# Reading a minibinder interface one swap at a time

The target is an isochorismatase-like domain-containing protein from unclassified Candidatus Hadarchaeia.

Target sequence: MVRIDGTSFGSITVDGKHYLHDVWILADGSIRRRNRNHEFTLNEFDFLLKGKPELVIVGTGQSGCVEVDKEASELAVKQGVKIIDEITPDALKQYNEEANAGRKVAGAFHVTC

Starting minibinder: SKELLMMKFLERNIKIIEEIIANSEELRRLFKELIEKAGDEDESEVVAIFKKIFYKVFAIAQKKYGKKGVPADDLFDAFYKLFMEVKQ

A model of the two together, with the target as the first chain:
């Protein structure tokens, strides 16, 4: 089970490993590098959906610079997969809560502004 | 094209970082220490040194180019790219 241990500007710690970049946490628990983008795009959401998550969490950065594209939000409604977007410190808490509850969760976490 | 402009902006930010580090004895020393420790098992120390250099470089760059001239995210990405290139 994946646990996010913490974050601060420019970094996130997942399962005790430090990352100096954005990350995806896929529905199967694997961790991938996310290239920095202040949009959470439809293409990005499509990619995360391939793991068939029940929920997608978007960490929007320490100051909330990431915006979820309208098209991604619309697809979420059509697919019945909720997108929760919060600043990354709060998104971490939500991710850990949902994963602990046994939900299949994917996430995209922006770690700078 | 947008991709070419993004690459040029990244390259410009890397050059800004290189110049700032080269003109500071303290930053040259810290960067040398960062690279020496980059293969070290103590990831938290590497992260701490990386960020210490970043904030010092960012402060200098912001003073010279203004907040909009060197956005923090772009400069952080540029420094990370420089770090990855040099530690190889």
């Amino acid at each position: 089970m994946v646990r996010i241990d913490g974050t601060s500007f420019g970094s996130i710690t997942v399962d005790g490993k430090h990352y100096l970049h954005d990350v995806w946490i896929l529905a199967d628990g694997s961790i991938r590098r996310r290239n920095r983008n202040h949009e959470f795009t439809l293409n990005e959401f499509d990619f995360l959906l391939k793991g068939k998550p029940e929920l997608v969490i978007v960490g929007t950065g320490q100051s909330g610079c990431v915006e979820v594209d309208k098209e991604a939000s619309e697809l979420a409604v059509k697919q019945g997969v909720k997108i929760i977007d919060e600043i990354t410190p709060d998104a971490l808490k939500q991710y850990n809560e949902e994963a602990n509850a046994g939900r299949k969760v994917a996430g995209a976490f922006h770690v700078t502004c | 094209s947008k991709e070419l402009l993004m690459m040029k902006f990244l390259e410009r930010n890397i050059k800004i970082i290189e110049e700032i580090i080269a003109n500071s004895e303290e930053l040259r020393r810290l960067f040398k220490e960062l690279i020496e420790k980059a293969g070290d098992e103590d990831e938290s120390e590497v992260v701490a040194i990386f960020k210490k250099i970043f904030y010092k470089v960012f402060a200098i760059a912001q003073k010279k180019y203004g907040k909009k001239g060197v956005p923090a995210d772009d400069l952080f990405d540029a420094f990370y790219k420089l770090f990855m290139e040099v530690k190889q």

Every structure and outcome here was computed from a prediction of how the two proteins meet, and none was measured.

## Trial 1: K51H

K51H replaced a lysine on the binder's helix 3 that hydrogen-bonded to the target's S8, S11 and F9 backbone. In this model, the swap appeared to leave the binder far worse at binding, so the starting design remained the template, the best design so far. The variant could not be placed confidently on the target. Histidine probably lacked the reach and flexibility to stand in for lysine.

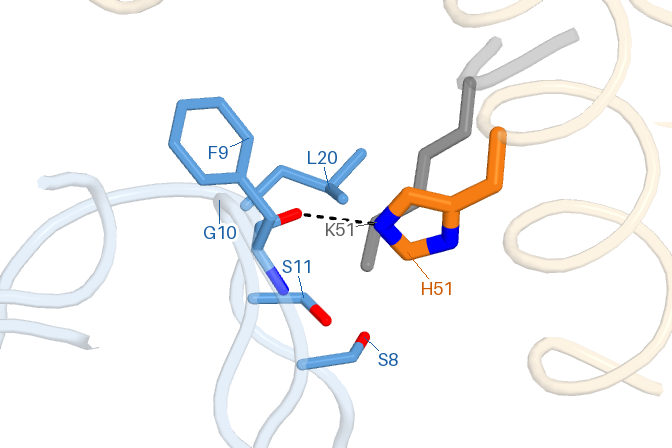
K51H, with the old side chain in gray, the new one in orange, and target residues S8, F9, G10, S11 and L20 in blue. Throughout, dashed lines are the polar contacts of just the one model drawn; some don't hold up in repeat predictions, and the text doesn't count them.

## Trial 2: F76Y

On the binder's helix 4, F76Y added a hydroxyl to a ring lying against the target's F9, G10, L20 and T112. Binding was expected to be weaker than the template's, and F76 stayed. Tyrosine hydrogen-bonded to the G10 backbone and still touched G10 and T112, but left F9 and L20. The new bond likely did not repay the lost hydrophobic contact.

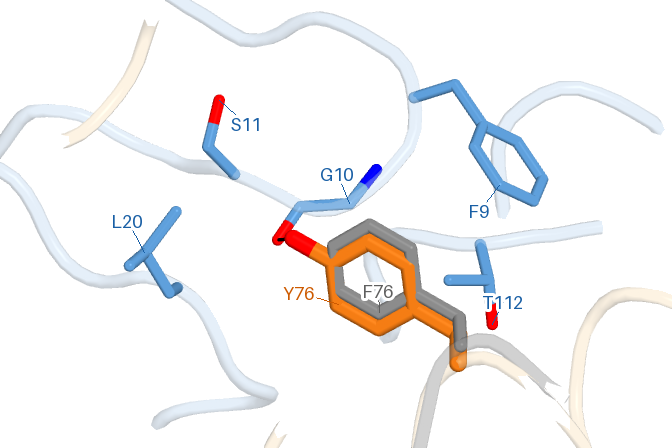
F76Y beside the target's F9, G10, L20 and T112.

## Trial 3: D73E

D73E lengthened an acidic side chain on helix 4. The aspartate had rested against the target's R36, T112 and C113, hydrogen-bonding to H38, H110, T112 and the C113 backbone. In predicted binding, the variant was superior, and it became the template.

Glutamate added a salt bridge to R36 and kept most of the old contacts, although the H110 bond was missing here and the binder's F76 no longer touched T112. The extra methylene plausibly let the carboxylate pair with the arginine while still reaching its other partners.

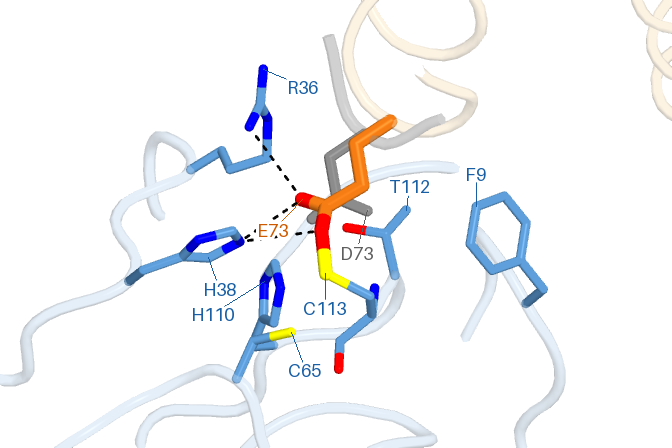
D73E among the target's R36, H38, H110, T112 and C113.

## Trial 4: Y80M

Y80M put a flexible chain in place of a helix 4 ring that leaned on the target's L20 and H21. The variant was predicted to be a worse binder than the template and was set aside. Methionine reached only L20. The binder's A72 gained contact with target F9, but its E43 lost target H18, and its K51 lost the F9 backbone bond. A broad ring probably spanned L20 and H21 better.

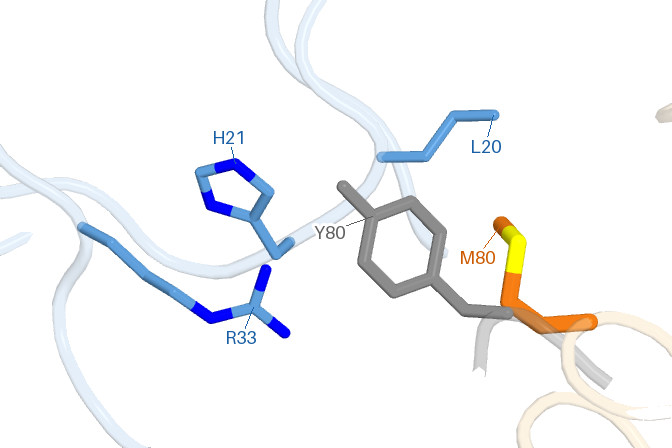
Y80M near the target's L20, H21 and R33.

## Trial 5: V47A

V47A trimmed a helix 3 valine nestled against the target's H18 and L20. After the swap, the complex was predicted to form less readily, so the template kept valine. Alanine still met H18 but fell short of L20, suggesting that valine's methyl branches helped bury that leucine.

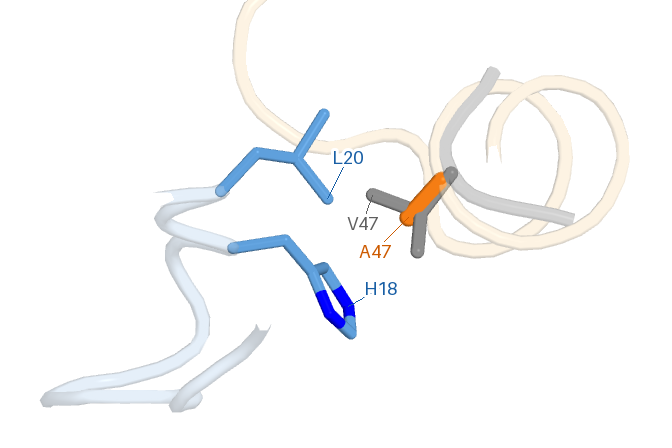
V47A with the target's H18 and L20.

## Trial 6: F50M

F50M changed another helix 3 residue in contact with the target's L20. In this model, it appeared to make the binder much worse at binding, and the template stood. No reliable bound arrangement emerged, so there were no new contacts to interpret. Flexible methionine may have been a poor substitute for a rigid, flat surface beside the leucine.

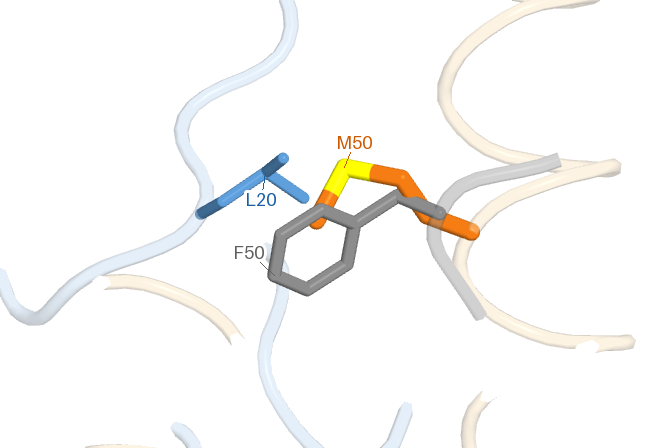
F50M next to the target's L20.

## Trial 7: E73L

E73L placed a hydrocarbon where the binder's glutamate had formed a salt bridge with the target's R36 and hydrogen bonds with H38, T112 and the C113 backbone. Expected binding was far weaker than the template's, and E73 stayed. The prediction offered no trustworthy placement for the variant. Leucine carries no charge and cannot hydrogen-bond through its side chain, which likely left this polar site unsatisfied.

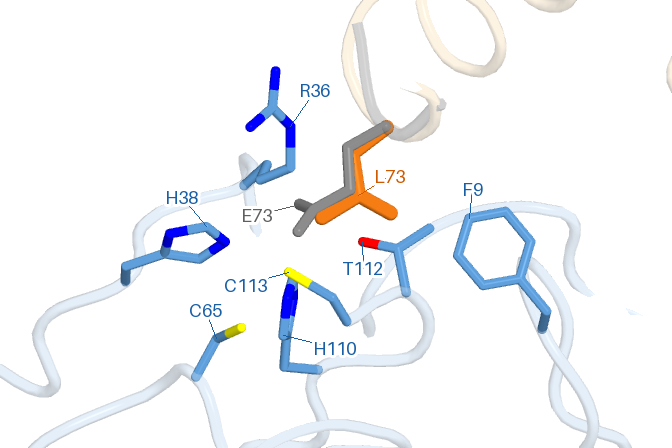
E73L overlaid on the earlier design's pose, with the target's R36, H38, H110, T112 and C113.

## Trial 8: K51N

K51N substituted a short amide for the binder lysine that bonded to the target's S8, S11 and F9 backbone. For predicted binding, this made the design far inferior to the template, which was retained. How the variant would sit on the target was uncertain. Asparagine can donate hydrogen bonds, so polarity alone was apparently not enough without lysine's length or charge.

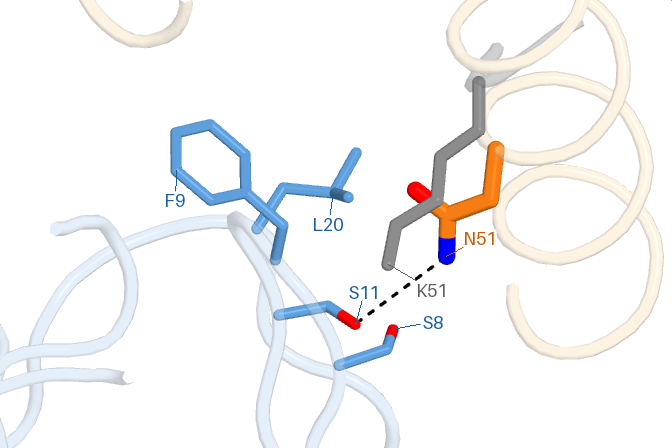
K51N by the target's S8, F9, S11 and L20.

## Trial 9: K51V

K51V exchanged the same serine-binding lysine for a small hydrophobic residue. The variant was computed to be a worse binder, and K51 stayed. Valine only grazed the target's S8 and S11, while the binder's E43 lost target H18 and its D74 lost a salt bridge to target R36.

Meanwhile, the binder's Y55 and A72 settled against target F9, with Y55 also bonding to its backbone. That compensation may explain why valine cost less than histidine or asparagine.

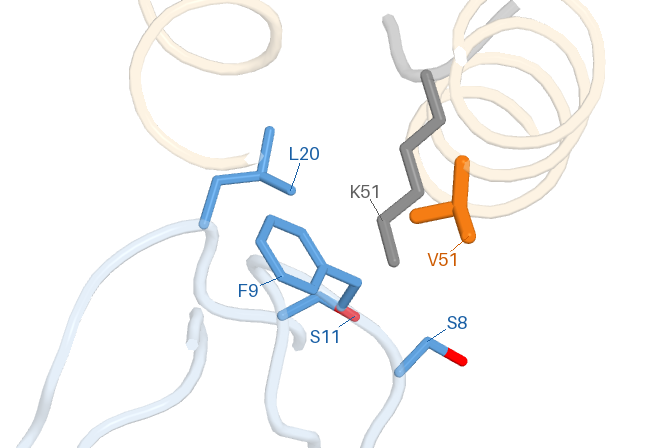
K51V by the target's S8, F9, S11 and L20.

## Trial 10: F76W

F76W enlarged the binder ring that now touched the target's F9, G10 and L20. With this swap, the complex was predicted to form more readily, and the variant became the template.

Tryptophan held those contacts, reached target T112 and hydrogen-bonded to the backbones of G10 and L20. The binder's A72 also met F9, though its K51 lost the bond to that residue's backbone. Unlike tyrosine, the indole added polar contacts without giving up hydrophobic ones, which was probably its advantage.

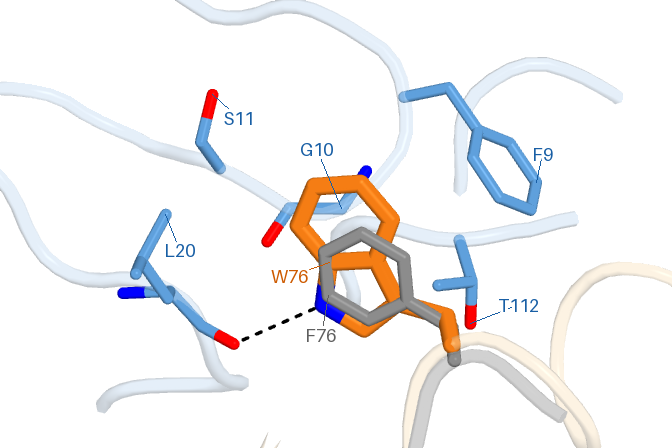
F76W beside the target's F9, G10, L20 and T112.

## Trial 11: E73N

E73N shortened and neutralized the binder's glutamate, which in this template paired with the target's R36 and bonded to H38, H110, T112 and the C113 backbone. In this model, the binder appeared far worse at binding, so the swap was dropped. No dependable complex was predicted. Asparagine is about the size of the original aspartate, which pointed to negative charge as the missing ingredient.

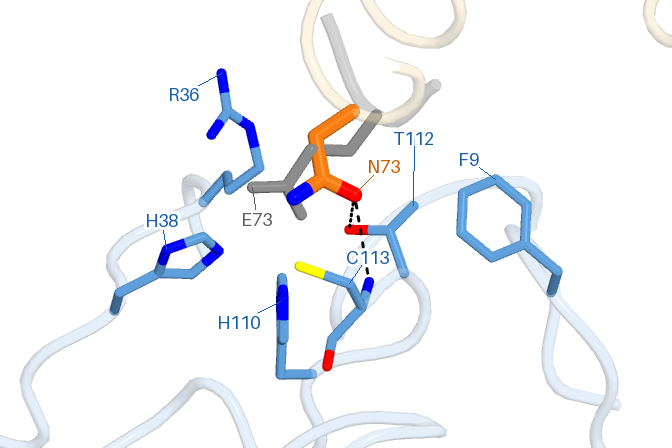
E73N among the target's R36, H38, H110, T112 and C113.

## Trial 12: Y80T

Y80T put a small, branched residue where the binder's tyrosine covered the target's L20 and H21. Binding was expected to be much weaker than the template's, and Y80 remained. Threonine merely brushed L20. The binder's W76 lost target T112, although its E73 gained a backbone hydrogen bond with target R36. Threonine was probably too short for this patch, and its branching also tends to suit helices poorly.

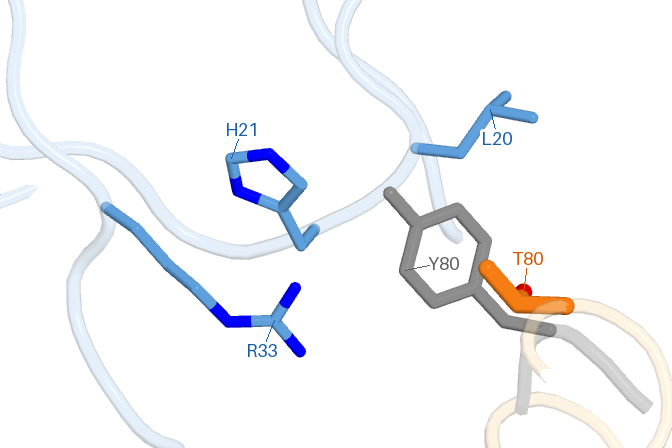
Y80T near the target's L20, H21 and R33.

## Trial 13: I49L

I49L moved the branch point of a helix 3 side chain that had no consistent contact with the target. In predicted binding, the variant was about on par with the template, which was kept. Leucine did not engage the target either, so this conservative swap presumably changed little at the interface.

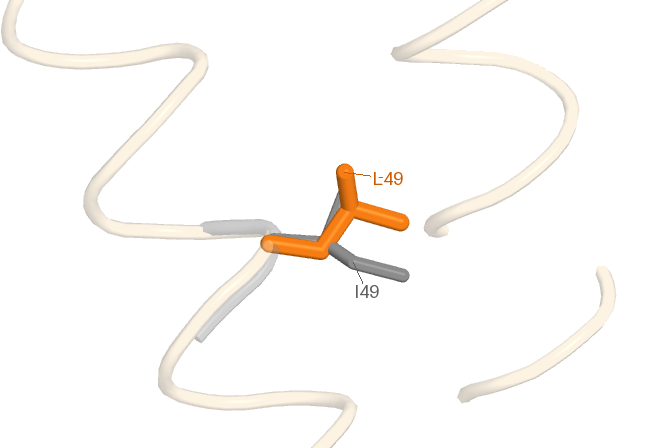
I49L, with no target residue close enough to be drawn.

## Trial 14: Y80M

Y80M was now applied to the template carrying W76, where tyrosine still rested on the target's L20 and H21. The variant was again modelled as a worse binder and was not carried forward. Methionine touched only L20. Elsewhere, the binder's F50 lost target L20, its D74 lost the R36 salt bridge, and its W76 lost the G10 backbone bond. A setback on both templates strengthened the case for a ring here.

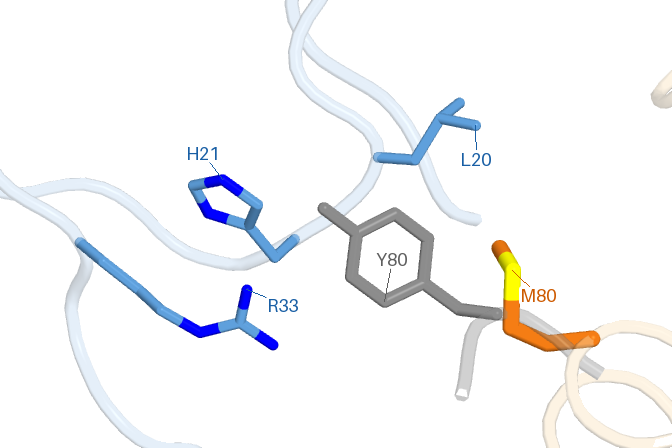
Y80M alongside the target's L20, H21 and R33.

## Trial 15: F50V

F50V shrank the helix 3 phenylalanine that pressed against the target's L20. After the swap, the complex was predicted to form far less readily, leaving the template unchanged.

Valine made no lasting target contact. The binder's W76 lost its backbone bonds to target G10 and L20, its Y80 traded target H21 for R33, and its K51 regained the F9 backbone bond. Together with the methionine result, this suggested that the phenyl ring both covered L20 and helped position its neighbors.

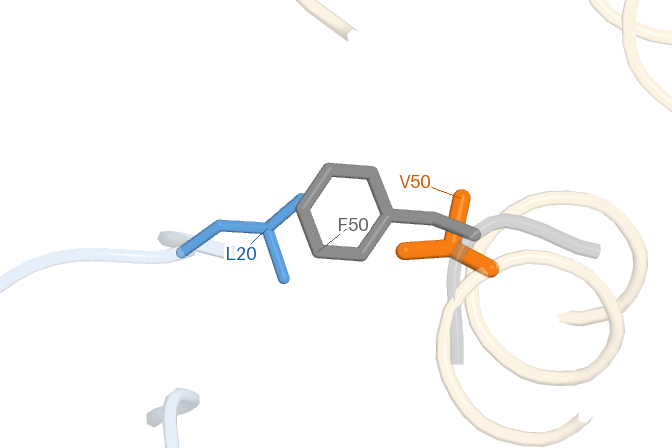
F50V next to the target's L20.

## Trial 16: D42I

D42I made a binder loop residue hydrophobic, replacing an aspartate with no regular partner on the target. Binding was expected to be stronger, and this variant became the template. Isoleucine tucked against the target's L20, the binder's E41 formed a salt bridge with target K17, and its Y80 reached target R33. Burying more of L20 likely helped, perhaps while steering the loop toward K17.

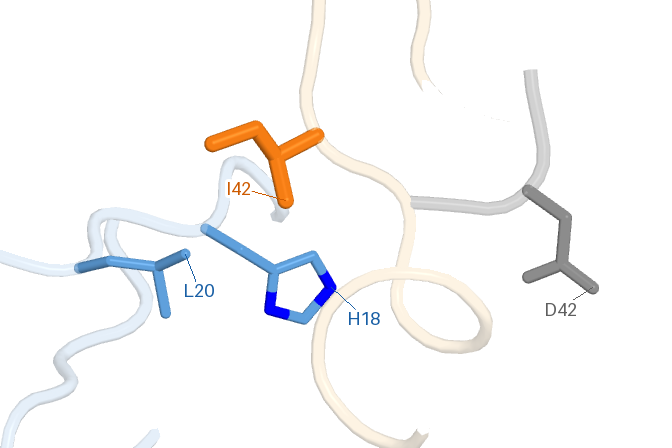
D42I with the target's H18 and L20, the old binder overlaid on the new pose.

## Trial 17: K81E

K81E reversed the charge of a helix 4 residue that made no sustained target contact. For computed binding, the variant was roughly level with the template, so K81 stayed. Glutamate did form a salt bridge with the target's R33. Such pairs often add little when water competes for both charges, which may have been the case here.

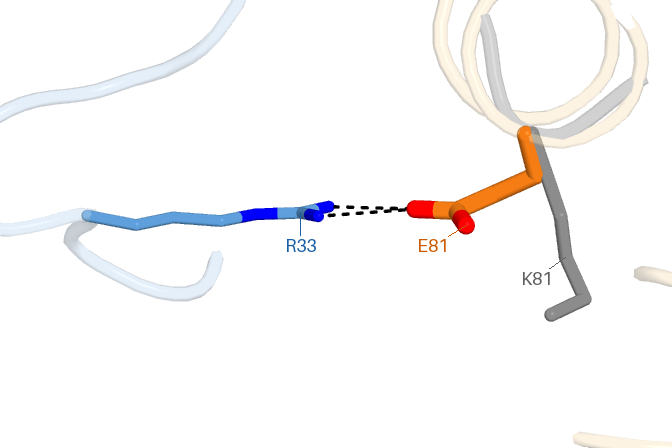
K81E with the target's R33.

## Trial 18: W76L

W76L removed the binder's indole, which lay against the target's F9, G10, L20 and T112 and bonded to the G10 and L20 backbones. The variant was predicted to be a worse binder, and the template kept W76. Leucine only skimmed F9, G10 and T112. The binder's F54 and A72 also lost F9, although its K51 recovered the backbone bond there. Leucine probably left the space underfilled, and its side chain could not hydrogen-bond.

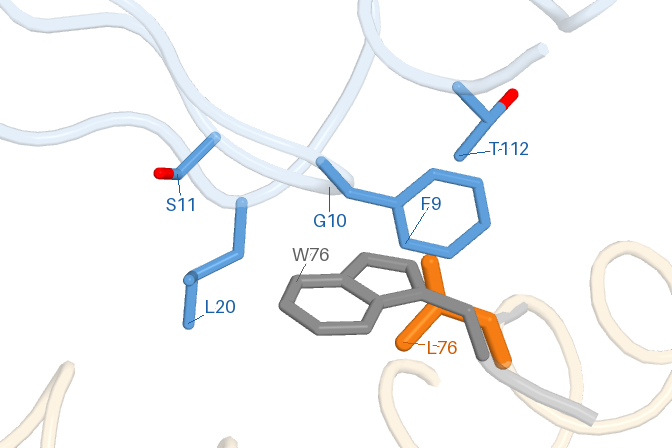
W76L beside the target's F9, G10, L20 and T112.

## The final design

The best design overall carried D42I+D73E+F76W. It had a confidently modelled interface and was predicted to bind far better than the start.

Final sequence: SKELLMMKFLERNIKIIEEIIANSEELRRLFKELIEKAGDEIESEVVAIFKKIFYKVFAIAQKKYGKKGVPAEDLWDAFYKLFMEVKQ

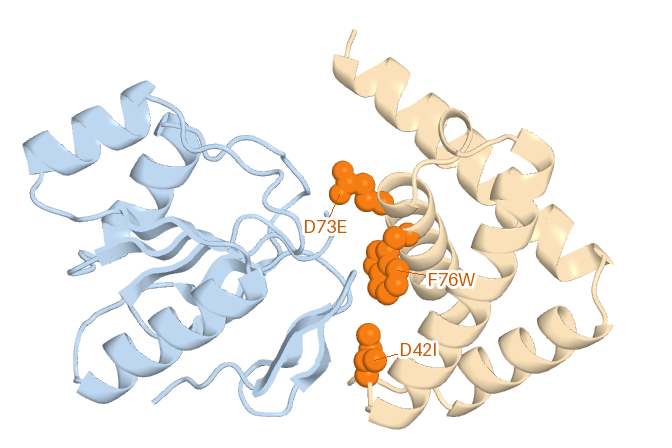
The whole final complex, with the target in pale blue, the binder in pale orange and the D42I+D73E+F76W side chains as orange spheres.

## What this target wants from a binder

The predictions favored generous hydrophobic cover around the target's L20, supplied by the binder's I42, V47, F50, W76 and Y80. Aromatic rings did best at 50 and 80. At 76, tryptophan combined that cover with hydrogen bonds to the target's backbone, and it joined the binder's F54 and A72 around target F9.

The polar sites favored both charge and reach. Binder position 73 called for an acid, preferably glutamate, facing the target's R36, H38, T112 and C113, with the binder's D74 and D77 also pairing with R36. Position 51 did best with lysine extending to the target's S8 and S11.

The swaps to avoid, by these predictions, were neutral residues at 73, shorter ones at 47 and 51, and nonaromatic ones at 50, 76 and 80. A new polar contact was not sufficient by itself: glutamate at 81 gained a salt bridge with no clear benefit, and tyrosine at 76 gained a hydrogen bond but lost hydrophobic cover and fared worse.